Changes to a minibinder against a Streptomyces excisionase-family protein

The target was an excisionase-family DNA binding domain protein from Streptomyces.

Target sequence: MPARLLSIPAVAAALDVDRRTVYRFIAAGDLPVVDLRTGPGRSRVRVPAAGLDEFISRRAVVPPTVRR

Starting binder: SNEEDEEAIEAMIKILKKLYGDAGDEVRDVVDKFKGKLSNKQLANGLVDVVDLVFDGGLADSKEVKKLVEKYAGNPNLKEFVKEVLEILKKKLQ

All structures and binding effects described here were computed, not measured.

The first variant put tyrosine in place of Asp52 and asparagine in place of Phe55, both in binder helix 3. Asp52 had a salt bridge to target Arg19 and a hydrogen bond to Tyr23, while Phe55 rested against target Ile8, Tyr23 and Val45. The modelled interface was less stable than that of the starting design, which remained the reference. Tyr52 lay against target Pro9, and Asn55 met target Arg44 and hydrogen-bonded to the Val45 backbone. Binder Asp49 took over the salt bridge, but both changed positions had lost target Tyr23, a likely cost.

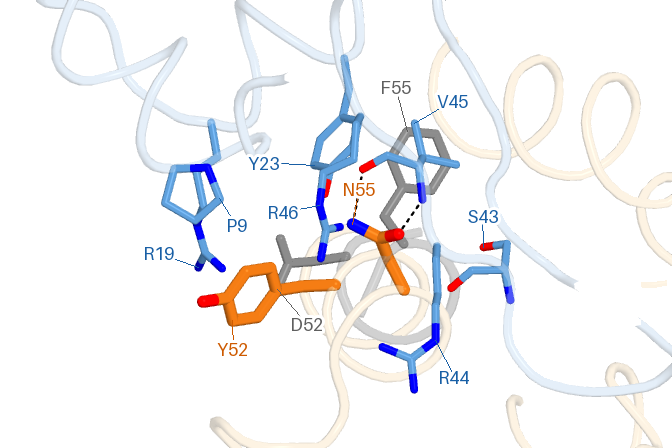
Tyrosine in place of Asp52 and asparagine in place of Phe55, with old side chains gray, new ones orange, and target residues including Pro9, Arg19, Tyr23 and Val45 blue. Each close-up shows one of several predicted models, with close polar atoms joined by dashes; only those that persist from model to model count as bonds in the text.

Phenylalanine in place of Tyr20 altered a helix 1 residue that touched target Arg37 and hydrogen-bonded to Ser43. This binder was expected to bind far less avidly than the reference. It could not be placed reliably on the target. Only a hydroxyl had been removed, which suggested that its hydrogen bond mattered.

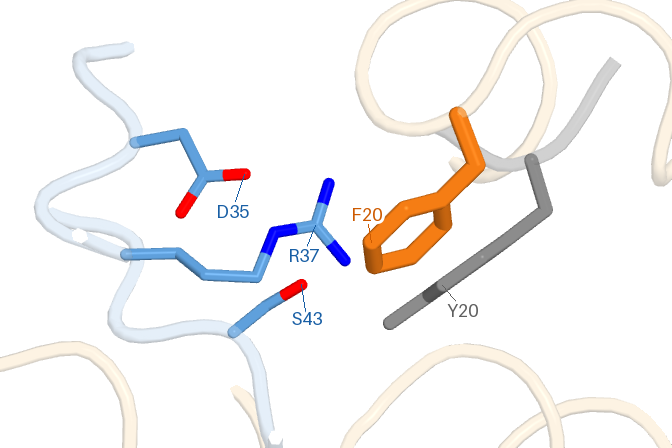
Phenylalanine in place of Tyr20, overlaid on the reference pose beside target Asp35, Arg37 and Ser43.

Aspartate replaced Ala73, a loop residue that grazed target Gly41 and Arg42. With it in place, the binder was predicted to underperform the reference by a wide margin. No dependable pose emerged, and alanine's faint contacts did not explain the loss.

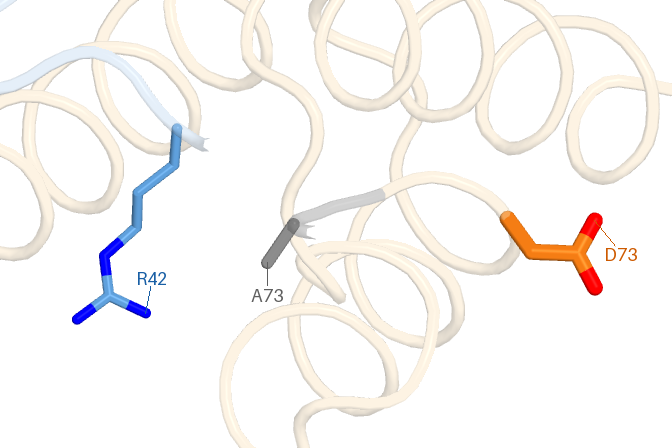
Aspartate in place of Ala73, overlaid on the reference pose near target Arg42.

Phenylalanine in place of Ile15 came with tyrosine in place of Phe55. From helix 1, Ile15 covered target Tyr23, Ile26 and Ala27, adjoining the patch under binder Phe55. Next to the reference, this variant was computed to bind worse. Its placement was uncertain. Larger side chains may have crowded the surface around target Tyr23, though neither change was tested alone.

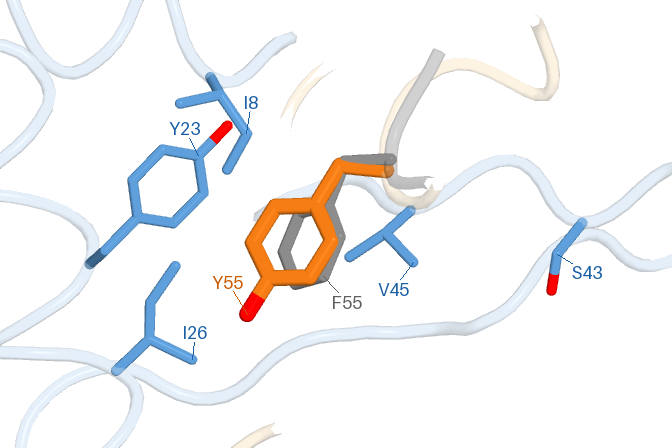
Tyrosine in place of Phe55, with target Ile8, Tyr23, Ile26 and Val45.

Proline went in place of Asp52, the partner of target Arg19 and Tyr23. Carrying this change, the modelled complex appeared far less stable than the reference. Its contacts could not be assigned. Proline lacks a carboxylate and disrupts helices, and either could have been responsible.

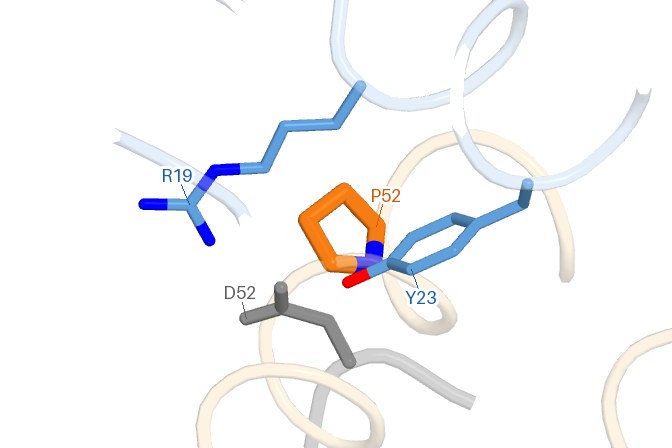
Proline in place of Asp52, superimposed on the reference pose with target Arg19 and Tyr23.

Tyrosine went in place of both Asp52, which held target Arg19 and Tyr23, and Ala73, which skimmed target Gly41 and Arg42. The prediction was that binding would weaken greatly if both were introduced. The geometry was unresolved. Loss of the aspartate again offered a reason, but the change at position 73 could also have contributed.

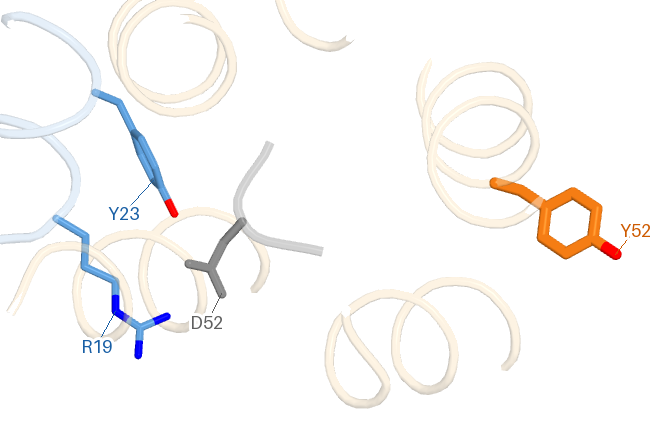
Tyrosine in place of Asp52, laid over the reference pose with target Arg19 and Tyr23.

Tryptophans went in place of Val48 and Asp52, a turn apart on helix 3. Val48 had leaned on target Arg20 and Tyr23, and Asp52 on target Arg19 and Tyr23. By computation, the resulting interface was plausibly less stable than the reference. No trustworthy arrangement was found. Two bulky rings probably suited this charged surface poorly.

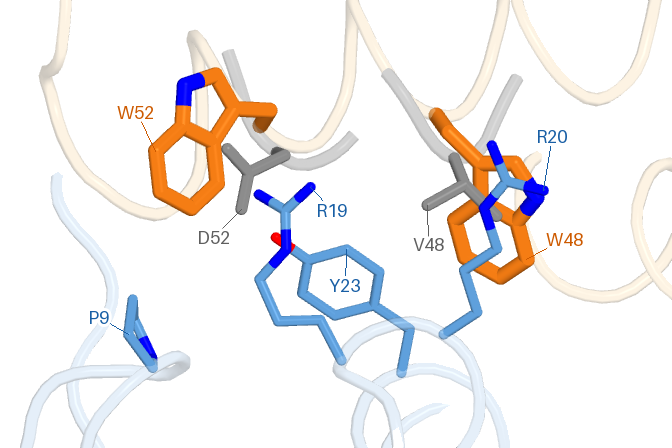
Tryptophans in place of Val48 and Asp52, with target Pro9, Arg19, Arg20 and Tyr23.

Histidine in place of Phe55 changed the ring lying against target Ile8, Tyr23 and Val45. This binder was expected to bind about as avidly as the reference, which was retained. In a shifted pose, His55 left target Ile8, kept Tyr23 and Val45, and formed a backbone hydrogen bond with the latter. Binder Asp49 gained a salt bridge to target Arg19, while binder Lys14 lost target Ala27. Gains and losses seemed to balance.

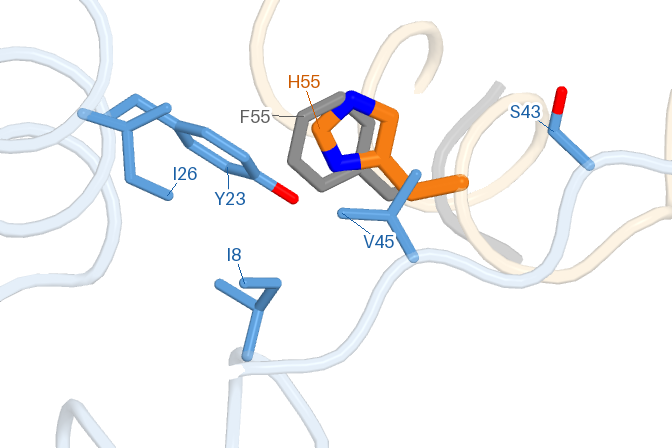
Histidine in place of Phe55, with target Ile8, Tyr23, Ile26 and Val45.

Tyrosine in place of Ala44 accompanied phenylalanine in place of Leu59. Ala44, in helix 3, brushed target Arg20, and the loop residue Leu59 rested on target Arg19. With both changes in place, the binder was predicted to fall far short of the reference. Without a credible pose, the cause remained open.

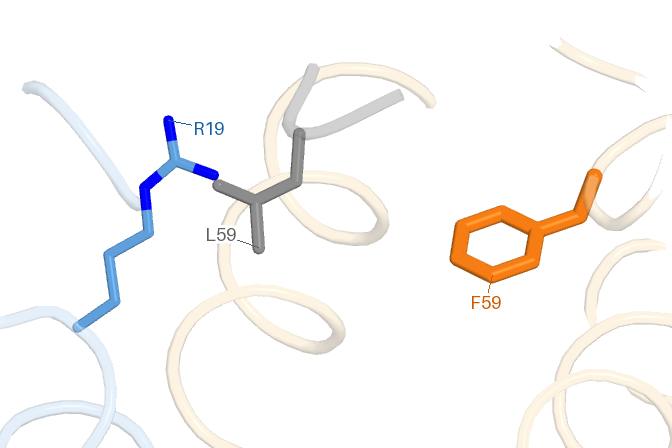
Phenylalanine in place of Leu59, overlaid on the reference pose beside target Arg19.

Another variant had tyrosine in place of Ile15, which contacted target Tyr23, Ile26 and Ala27, and threonine in place of Ala44, at the edge of target Arg20. Compared with the reference, its predicted binding was worse. The pose moved, Thr44 settled against target Arg20, and Tyr15 kept only target Ile26. Binder Tyr20 also lost its hydrogen bond to target Ser43. These losses apparently outweighed new contacts with the target loop at Gly41 and Ser43.

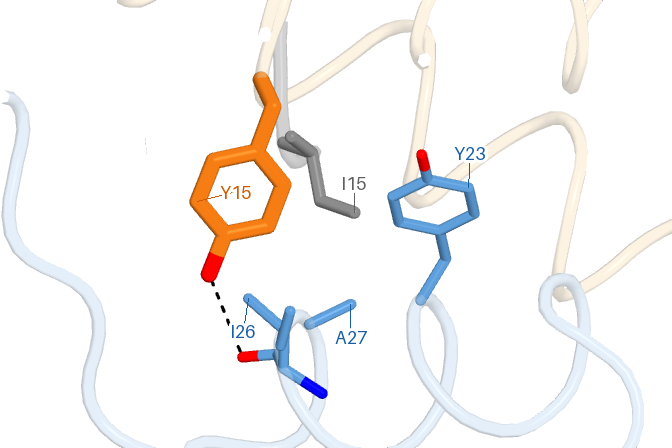
Tyrosine in place of Ile15, with target Tyr23, Ile26 and Ala27.

Alanine in place of Val48 shortened the side chain that met target Arg20 and Tyr23. Carrying it, the computed complex appeared far more stable, and this variant became the reference. Ala48 made no persistent target contact, but the binder shifted. Its Tyr20 now nestled against target Ser43, Phe55 gained a backbone hydrogen bond to target Arg46, and Leu93 reached target Arg37. The branched, nonpolar valine may have hindered this seating, and alanine is also more favorable in a helix.

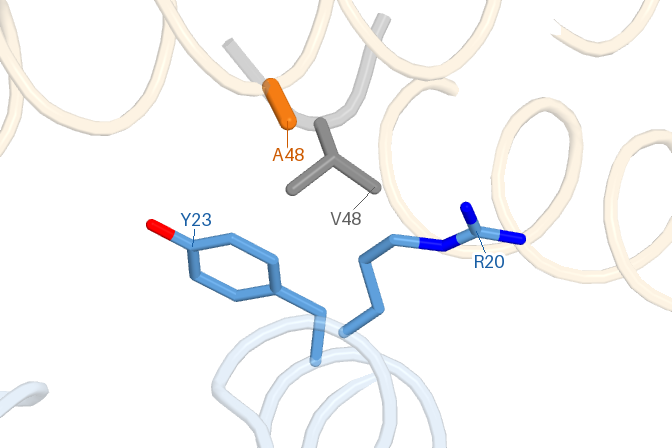
Alanine in place of Val48, with target Arg20 and Tyr23.

Glutamine went in place of Leu19 and glutamate in place of Tyr20, helix 1 residues that had engaged target Val45 and Ser43, respectively. Introducing the pair was predicted to weaken binding sharply. Gln19 hydrogen-bonded to target Asp35 and Glu20 formed a salt bridge with target Arg37, but binder Phe55 lost target Arg46, and binder Leu93 lost target Arg37 and Ser43. The new polar pairs probably could not repay the lost packing and hydrogen bonds.

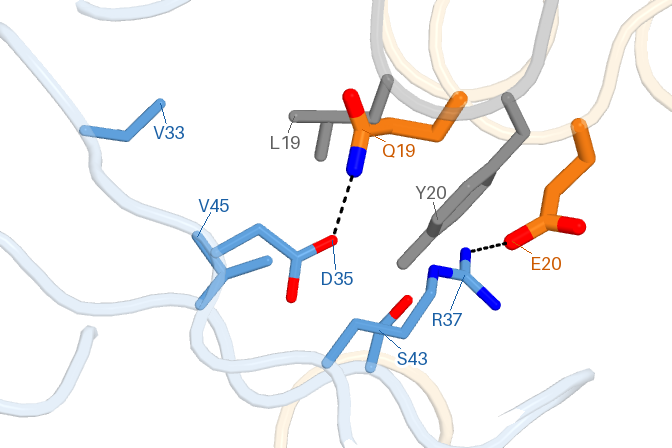
Glutamine in place of Leu19 and glutamate in place of Tyr20, with target Asp35, Arg37, Ser43 and Val45.

Alanine in place of Glu4 and glutamine in place of Asp5 removed two charges early in helix 1. Both residues had held target Arg20, Glu4 by a backbone hydrogen bond and Asp5 by a salt bridge. The interface was modelled as less stable than the reference. Ala4 only just reached target Arg24, and Gln5 hydrogen-bonded to target Arg20. Reduced attraction to this arginine-rich helix was a likely cause.

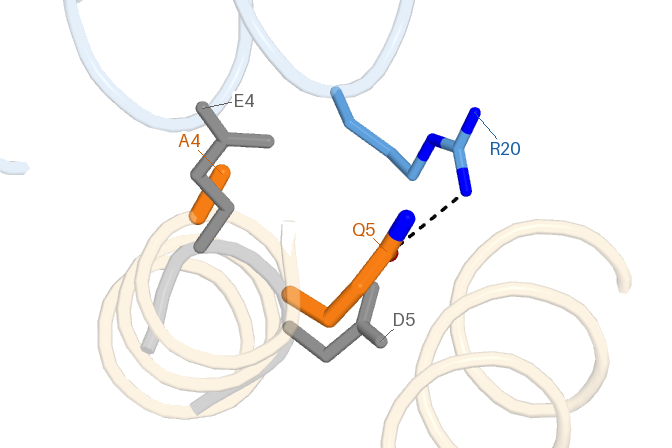
Alanine in place of Glu4 and glutamine in place of Asp5, with target Arg20.

Leucine in place of Met12 came with valine in place of Leu19. These helix 1 residues had rested on target Tyr23 and Val45, respectively. The binder was expected to bind more avidly than the reference, and both changes were carried forward. Leu12 kept target Tyr23, while Val19 met target Asp35 and made a backbone hydrogen bond to Arg37. Binder Lys18 gained target Ala27, and binder Asp56 formed a salt bridge with target Arg19. The compact hydrophobic pair may have let the helix fit more closely.

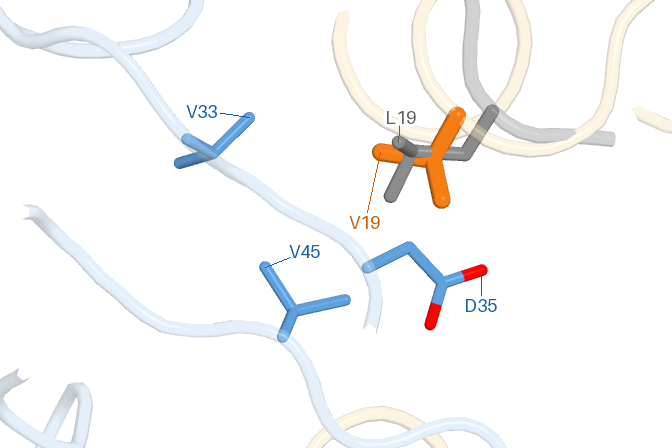
Valine in place of Leu19, with target Val33, Asp35 and Val45.

Glutamate went in place of Ala48, by then in faint contact with target Arg20, and arginine in place of Gly57, a loop residue hydrogen-bonded backbone to backbone with target Ser43. With these in place, the binder was predicted to outperform the reference, and it took over that role. Glu48 formed a salt bridge with target Arg20, whereas Arg57 only skirted target Gly41 through Arg44. Binder Asp56, Gly58 and Leu59 gained backbone hydrogen bonds to target Arg46, Ser43 and Gly41, respectively, though Asp56 lost target Arg19. Charge pairing and the new loop contacts could both have helped.

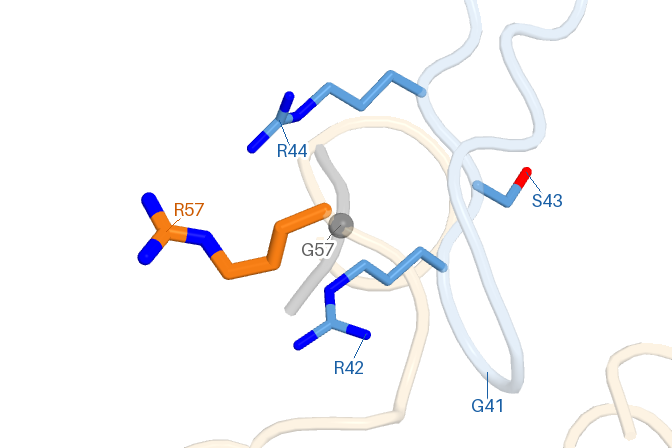
Arginine in place of Gly57, with target Gly41, Arg42, Ser43 and Arg44.

Threonine in place of Arg57 was paired with isoleucine in place of Leu59. Arg57 had lain loosely along target Gly41 through Arg44, and the Leu59 backbone bonded to target Gly41. Next to the reference, this variant was computed to bind about equally well, and it was not adopted. Thr57 made a backbone hydrogen bond with target Ser43, and Ile59 kept the one with target Gly41. Reliance on the backbone may explain the tolerance.

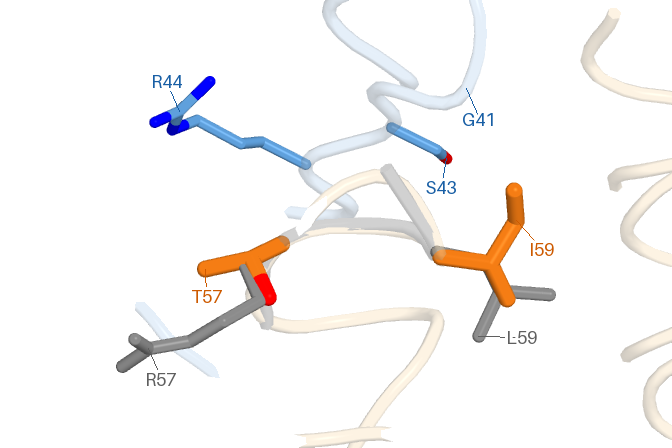
Threonine in place of Arg57 and isoleucine in place of Leu59, with target Gly41, Ser43 and Arg44.

The best design overall had leucine in place of Met12, valine in place of Leu19, glutamate in place of Val48 and arginine in place of Gly57. It was predicted to bind far better than the start, with a confidently modelled interface.

Final binder: SNEEDEEAIEALIKILKKVYGDAGDEVRDVVDKFKGKLSNKQLANGLEDVVDLVFDRGLADSKEVKKLVEKYAGNPNLKEFVKEVLEILKKKLQ

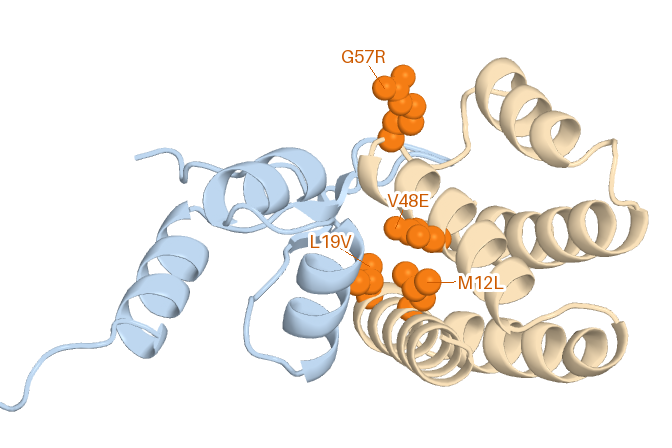
The whole final complex, with the target pale blue, the binder pale orange and side chains that differ from the start as orange spheres.

The predictions favored a hydrophobic center around target Tyr23, built from binder Leu12, Ile15, Val51 and Phe55, with histidine tolerated at 55. Around it, they favored acids facing target arginines: binder Asp5 and Glu48 toward Arg20, Glu7 toward Arg24, Asp52 toward Arg19, and Asp56 toward Arg46. They also favored tyrosine at binder position 20 for target Ser43, a compact hydrophobic residue at 19, and backbone pairing of binder residues 58 to 60 with target Gly41 and Ser43. Exchanging valine for alanine at 48 gave the only predicted gain traceable to a single change.

The predictions disfavored removing the hydroxyl of binder Tyr20, proline at 52 and aspartate at 73. On the evidence of paired changes only, they also disfavored neutralizing binder Glu4 and Asp5 or placing aromatic rings at 15, 44, 48, 52, 59 or 73.